Editing a nanobody against a bacterial nucleotidyltransferase domain-containing protein

The nanobody covers a mostly helical surface of its target, a bacterial nucleotidyltransferase domain-containing protein. Two helical stretches present a hydrophobic patch and a set of polar side chains, with the target's N-terminus and a loop completing the site.

Target sequence: MTTTAQQLEATLRALQPLLARQFHVRRLGYFGSFATGQARPDSDVDVLVELAQPLGWEFFELEEMLENALQRRVDLVSIDALKAQLRTKILAETRYVE

Starting nanobody: QVQLVESGGGMVQPGGSLRLSCAASGFTDETVASHWVRRAPGKGPEWVSTIFEYYDVTSYADSVEGRFTISRDNAKNTLYLQMNSLKPEDTALYYCAKTVRDRDRRFEDYWGQGTQVTVSS

Residues are numbered sequentially along each chain, without an antibody numbering scheme. All structures and outcomes are computed rather than measured, so every statement about binding is a prediction.

At the start, the binder's CDR2 loop lies over target Ala14, Leu15, Leu18, Met65 and Ala69, while its CDR3 meets target Glu64, Asn68, Gln71, Arg72 and Met1. Each mutant is built on and compared with the reference, the best design so far, which is initially the starting nanobody.

1. What happens on changing binder tyrosine 55 to valine, threonine 99 to phenylalanine, arginine 105 to tyrosine and aspartate 109 to phenylalanine? Predicted binding is weaker. In the reference, Tyr55 rests on target Leu18 and Met65, while the other three make polar bonds to target Gln71, Glu64 and Met1. Trading those bonds for bulky rings may be costly, but the mutant has no reliable pose to confirm it.

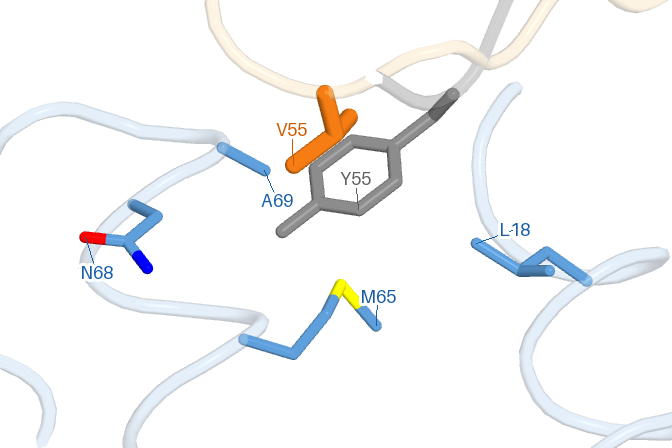
Tyrosine 55 to valine near target Leu18 and Met65, with the old side chain gray, the new one orange and target residues blue. Dashes in these pictures mark polar contacts in a single prediction; the text goes by what most predictions agree on, which may be fewer bonds.

2. How does the binder fare with arginine 101 to lysine and phenylalanine 107 to aspartate? It is predicted to bind more weakly. Arg101 ordinarily hydrogen-bonds to target Asn68, and Phe107 lies across target Asn68, Gln71 and Arg72. The new contacts are uncertain, though a small, charged aspartate seems unlikely to replace a broad ring, and lysine has different hydrogen-bonding geometry from arginine.

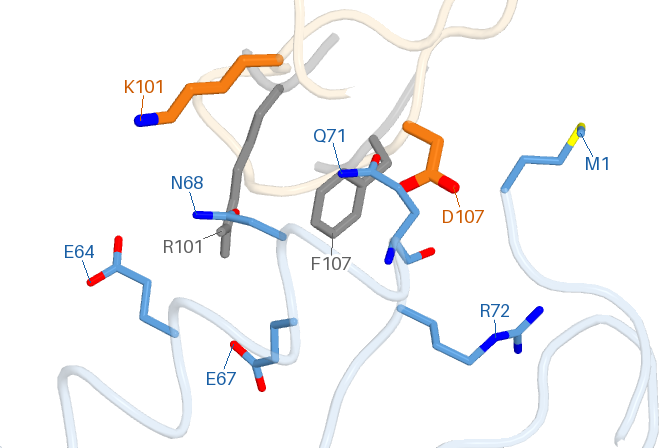
Arginine 101 to lysine and phenylalanine 107 to aspartate, with target Glu67, Asn68, Gln71 and Arg72.

3. What follows from changing binder tyrosine 55 to methionine and threonine 99 to asparagine? Weaker binding is predicted, so the starting design remains the reference. Methionine could in principle cover target Leu18 and Met65 as tyrosine does, and asparagine could inherit threonine's hydrogen bond to target Gln71. The mutant cannot be placed with confidence, however, leaving the cause open.

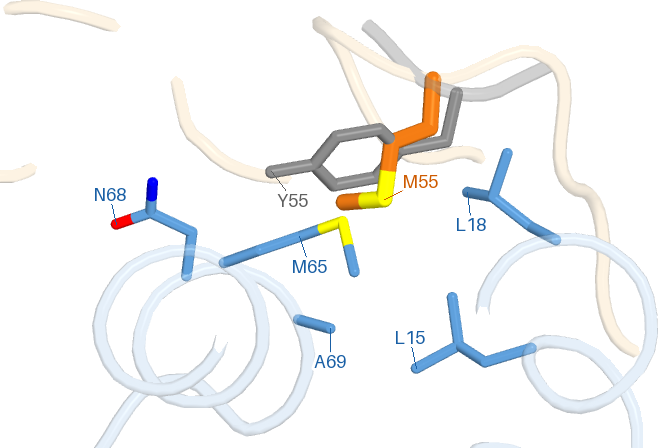
Tyrosine 55 to methionine beside target Leu15, Leu18 and Met65.

4. What is the effect of phenylalanine 52 to histidine and arginine 106 to glutamate in the binder? Predicted binding is much stronger, and this mutant becomes the reference. Phe52 sits against target Thr11 and Ala69; His52 keeps the Ala69 contact and hydrogen-bonds to its backbone. Glu106 forms a salt bridge with target Arg73, where Arg106 has no steady partner. Either new bond may contribute, even though binder His35 and Thr99 lose their hydrogen bonds to target Gln71.

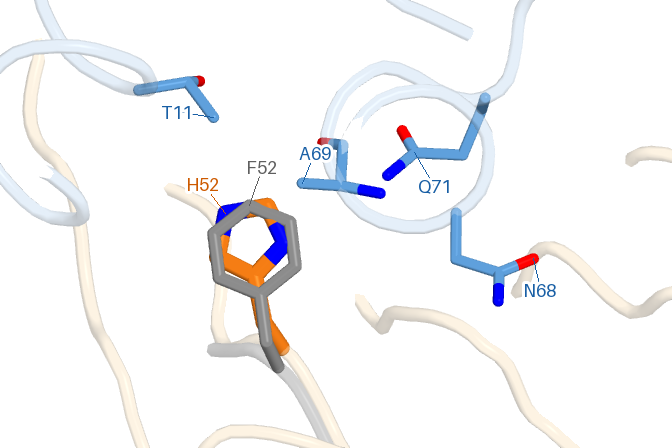
Phenylalanine 52 to histidine near target Thr11, Ala69 and Gln71.

5. How do valine 32 to threonine and aspartate 109 to phenylalanine affect the binder? They leave predicted binding much weaker. In the reference, Val32 touches target Asn68 and Asp109 touches target Met1. No dependable pose emerges, but since threonine is close to valine in size, the large ring beside the target's N-terminus is the likelier problem.

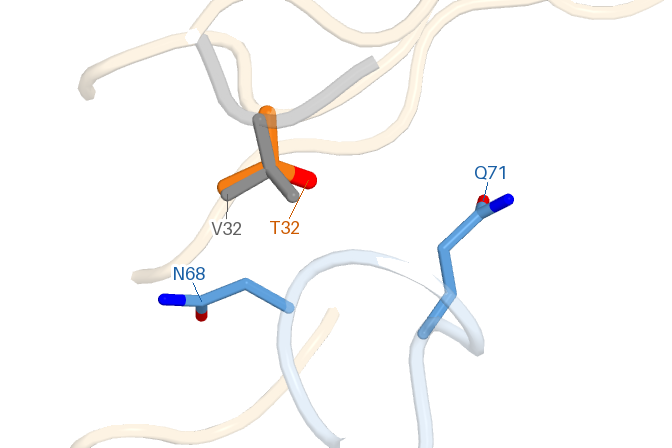
Valine 32 to threonine with target Asn68 and Gln71.

6. What if the binder takes tyrosine 55 to glutamine, valine 57 to tyrosine, serine 59 to isoleucine and phenylalanine 107 to tyrosine? Binding is predicted to be far weaker. The reference sets Tyr55 on target Leu18 and Met65, Val57 on Ala14 and Leu15, Ser59 on Ala10, and Phe107 around Asn68 and Gln71. Larger residues at 57 and 59 might crowd the helix, although the mutant's placement is unresolved.

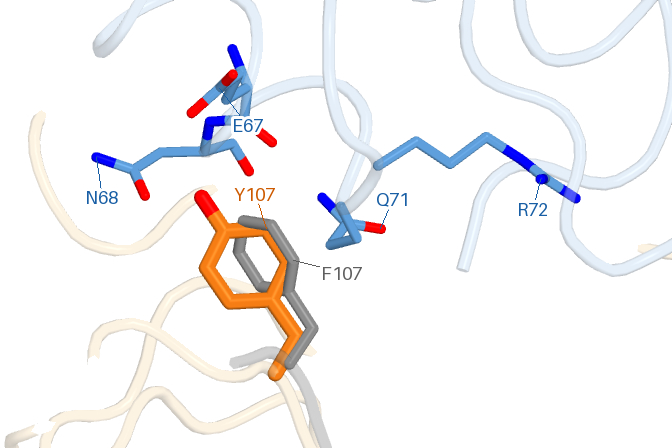
Phenylalanine 107 to tyrosine, laid onto the reference pose, with target Glu67, Asn68, Gln71 and Arg72.

7. What comes of changing binder aspartate 29 to serine, glutamate 30 to arginine, alanine 33 to glycine and tyrosine 55 to valine? Predicted binding is stronger, and all four edits are carried forward. Val55 still covers target Leu18 and Met65, without tyrosine's hydrogen bond to the Met65 backbone. The three new CDR1 residues make no steady target contact. Elsewhere, binder His35 and Thr99 regain their bonds to target Gln71, His52 reaches target Thr11, and Ser59 eases off target Ala10. This suggests a slight reseating that cannot be credited to one edit.

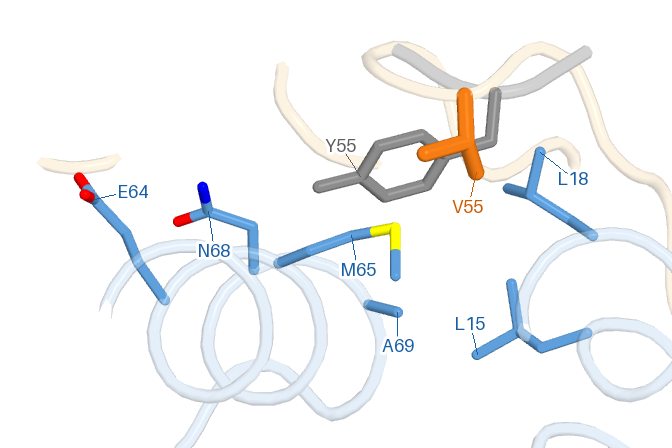
Tyrosine 55 to valine among target Leu15, Leu18, Met65 and Ala69.

8. How does the binder respond to valine 32 to methionine, threonine 50 to glycine, tyrosine 54 to phenylalanine and threonine 99 to isoleucine? Its predicted binding becomes much weaker. Beforehand, Val32 and Tyr54 contact target Asn68, Thr50 grazes target Gln7, and Thr99 hydrogen-bonds to target Gln71. Isoleucine lacks threonine's hydroxyl, which may matter, but there is no trustworthy pose to check.

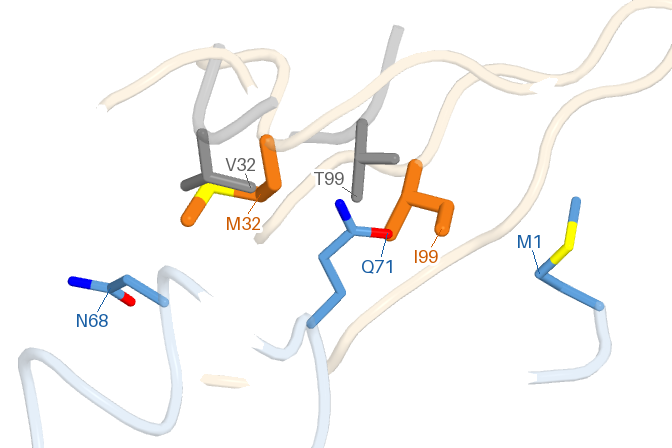
Threonine 99 to isoleucine and valine 32 to methionine, with target Met1, Asn68 and Gln71.

9. What happens with binder valine 32 to threonine and tyrosine 54 to leucine? The pair gives stronger predicted binding and becomes the reference. Both positions lie against target Asn68 before and after, so the contacts do not explain the gain. That Thr32 is accepted here points toward Phe109 as the trouble in mutant 5, though the backgrounds differ.

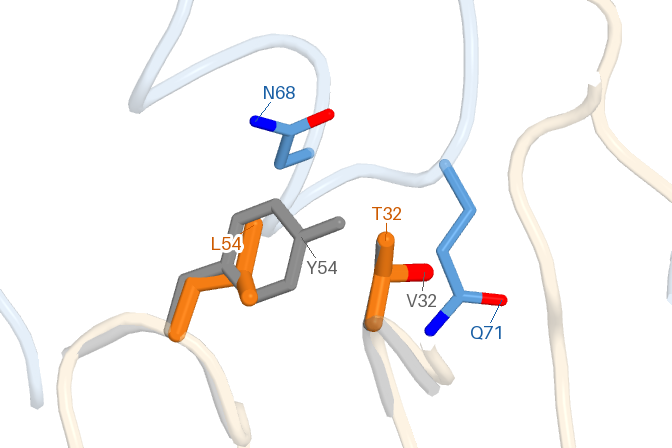
Valine 32 to threonine and tyrosine 54 to leucine beside target Asn68 and Gln71.

10. Where do serine 59 to arginine and aspartate 109 to threonine leave the binder? Predicted binding is far weaker. Ser59 only brushes target Ala10, Thr11 and Ala14, while Asp109 hydrogen-bonds to the backbone of target Met1. A long arginine may fit poorly along the helix, and threonine may not sustain that bond; the mutant's pose is too uncertain to tell.

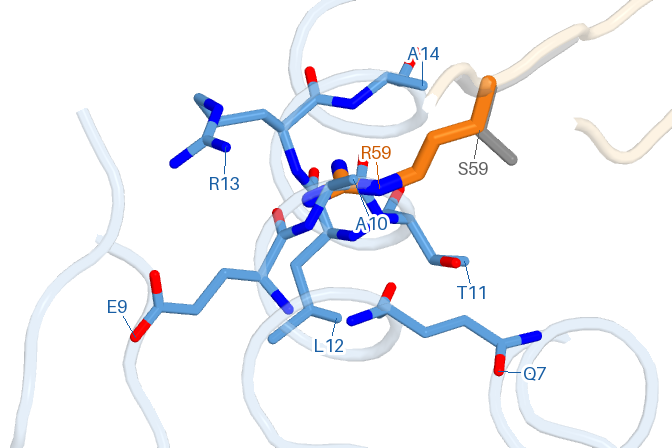
Serine 59 to arginine, laid onto the reference pose, near target Ala10, Thr11, Arg13 and Ala14.

11. What results from changing binder threonine 58 to leucine, alanine 97 to glycine, arginine 105 to serine and glutamate 106 to arginine? Much weaker binding is expected. Ser105 gives up arginine's salt bridge to target Glu64, and Gly97 loses a faint touch on target Met1. Binder His35 also leaves Met1, and a salt bridge between binder Asp62 and target Arg13 disappears. Position 58 still skims target Ala14, and position 106 now lacks a steady partner in either design, so the lost bridges are plausible causes.

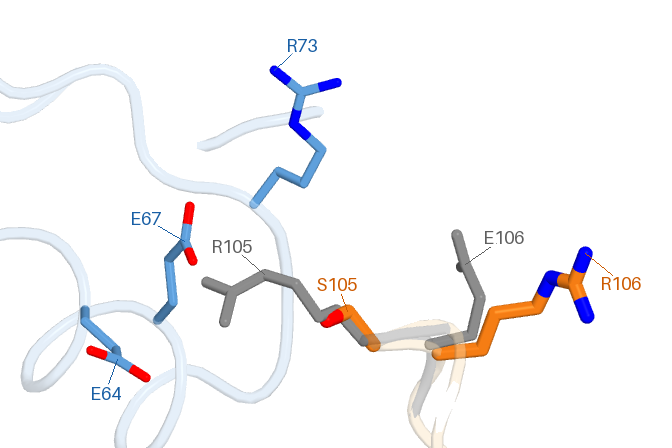
Arginine 105 to serine and glutamate 106 to arginine, with target Glu64, Glu67 and Arg73.

12. How does a binder with valine 55 to methionine and serine 59 to asparagine compare? It is predicted to bind much more weakly. Met55 adds target Ala69 to valine's contacts with Leu18 and Met65, Asn59 settles on target Ala10 and hydrogen-bonds to Thr11, and binder Phe107 reaches target Glu67. Yet binder Asp62 loses its bridge to target Arg13. The extra contacts may come at the price of a less favorable overall fit.

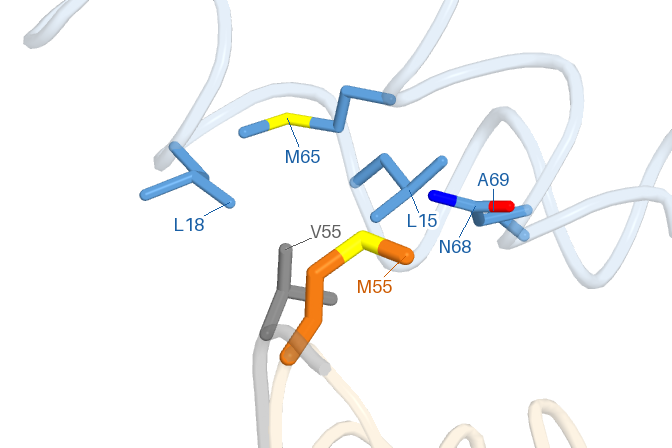
Valine 55 to methionine near target Leu18, Met65 and Ala69.

13. What about changing binder histidine 35 to isoleucine and valine 57 to phenylalanine? The prediction is for much weaker binding. His35 normally touches target Met1 and hydrogen-bonds to Gln71, while Val57 fits against target Ala14 and Leu15. Isoleucine's side chain cannot form that bond, and a ring at 57 may be too large, as suspected in mutant 6. Neither idea can be confirmed without a settled pose.

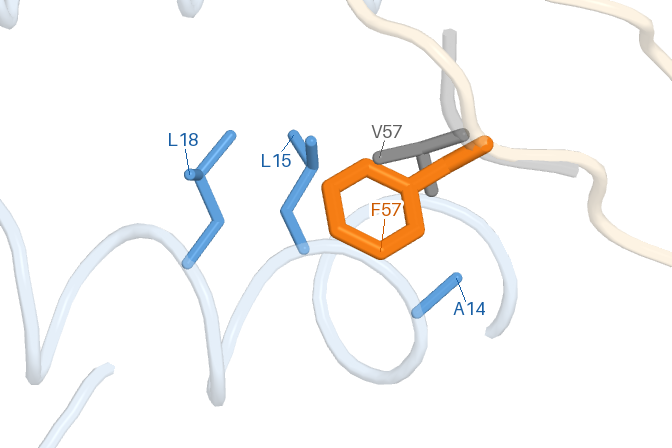
Valine 57 to phenylalanine beside target Ala14, Leu15 and Leu18.

14. What do glycine 33 to alanine and aspartate 109 to leucine do to the binder? They make predicted binding far weaker. Position 33 has no steady target contact either way. Leu109 still touches target Met1 but loses the backbone hydrogen bond, and binder Asp62 again parts from target Arg13. Hydrophobic contact alone appears insufficient at 109, although an indirect effect of Ala33 is possible.

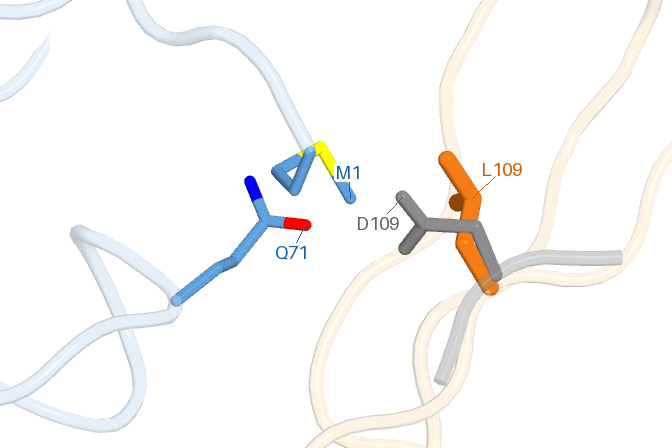
Aspartate 109 to leucine with target Met1 and Gln71.

15. How does the binder fare with arginine 105 to glutamate and aspartate 109 to asparagine? Predicted binding is weaker. Glu105 puts a negative charge near target Glu64, probably turning a salt bridge into repulsion. Asn109 loses aspartate's hold on target Met1 and only grazes Gln71. Binder Phe107 gains contact with target Glu67, apparently too little to compensate.

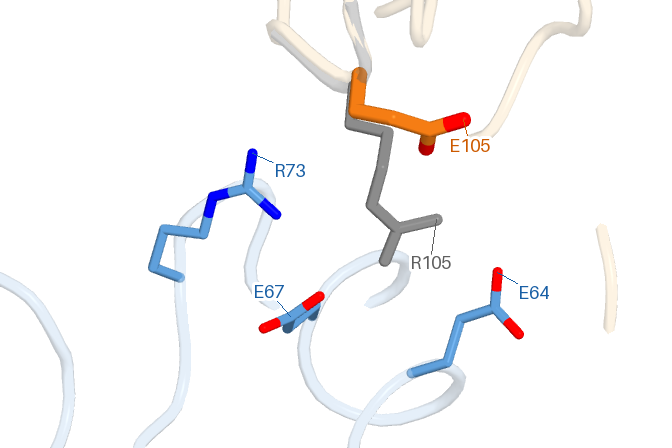
Arginine 105 to glutamate near target Glu64, Glu67 and Arg73.

16. What follows from changing binder leucine 54 to asparagine, serine 59 to threonine, phenylalanine 107 to valine and aspartate 109 to tyrosine? Computed binding is much weaker. The reference has Leu54 on target Asn68, Ser59 near Ala10, Phe107 across Asn68, Gln71 and Arg72, and Asp109 bonded to Met1. The mutant's contacts are unclear, but shrinking 107 and enlarging 109 could unsettle CDR3.

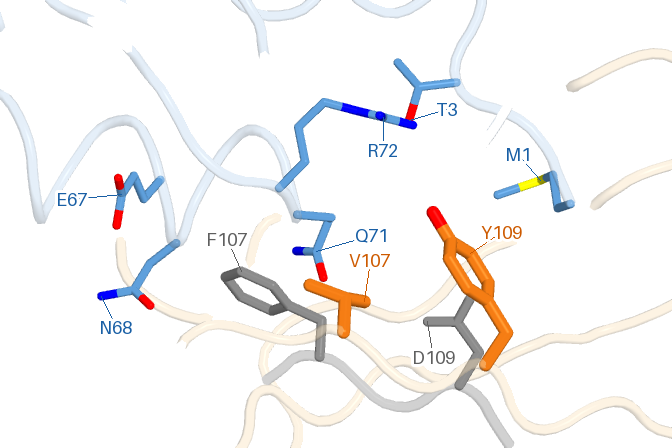
Phenylalanine 107 to valine and aspartate 109 to tyrosine, with target Met1, Asn68, Gln71 and Arg72.

The best design overall is mutant 9, with a confidently modelled interface and much stronger predicted binding than the start. It combines the edits of mutants 4, 7 and 9, giving binder Ser29, Arg30, Thr32, Gly33, His52, Leu54, Val55 and Glu106.

Final nanobody: QVQLVESGGGMVQPGGSLRLSCAASGFTSRTTGSHWVRRAPGKGPEWVSTIHELVDVTSYADSVEGRFTISRDNAKNTLYLQMNSLKPEDTALYYCAKTVRDRDREFEDYWGQGTQVTVSS

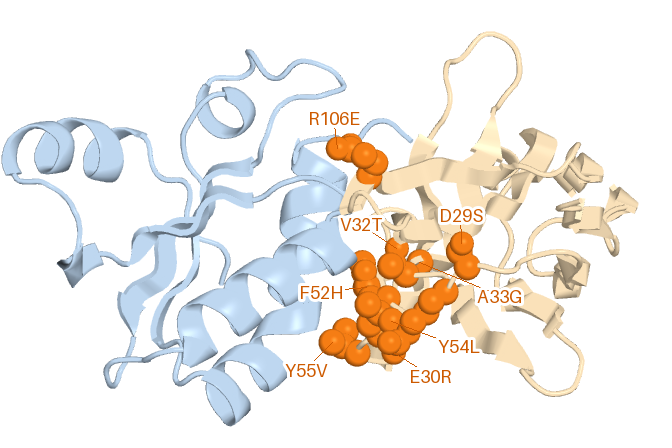
The final complex, with the target pale blue, the binder pale orange and side chains that differ from the start as orange spheres.

Against this target, the predictions favor compact hydrophobic side chains over the helical patch: binder Val55 on target Leu18 and Met65, and Val57 on Ala14 and Leu15, with a small serine at 59. Binder His52 offers both a ring and a hydrogen bond to target Ala69, while Thr32 and Leu54 meet target Asn68. Broad aromatic contacts come from binder Trp47 on target Gln7 and Ala10, Phe107 on Asn68, Gln71 and Arg72, and Trp111 on Met1, though the tryptophans are never varied.

The predictions also favor keeping polar partners matched: binder His35 and Thr99 with target Gln71, binder Asp109 with the target's Met1 backbone, and binder Arg101, Arg105 and Asp62 with target Glu67, Glu64 and Arg13, respectively. Because every mutant combines edits, these preferences are inferences. They argue against extra bulk at binder positions 57 and 59, methionine at 55, removing the ring at 107 or the positive charge at 105, and replacing Thr99 or Asp109.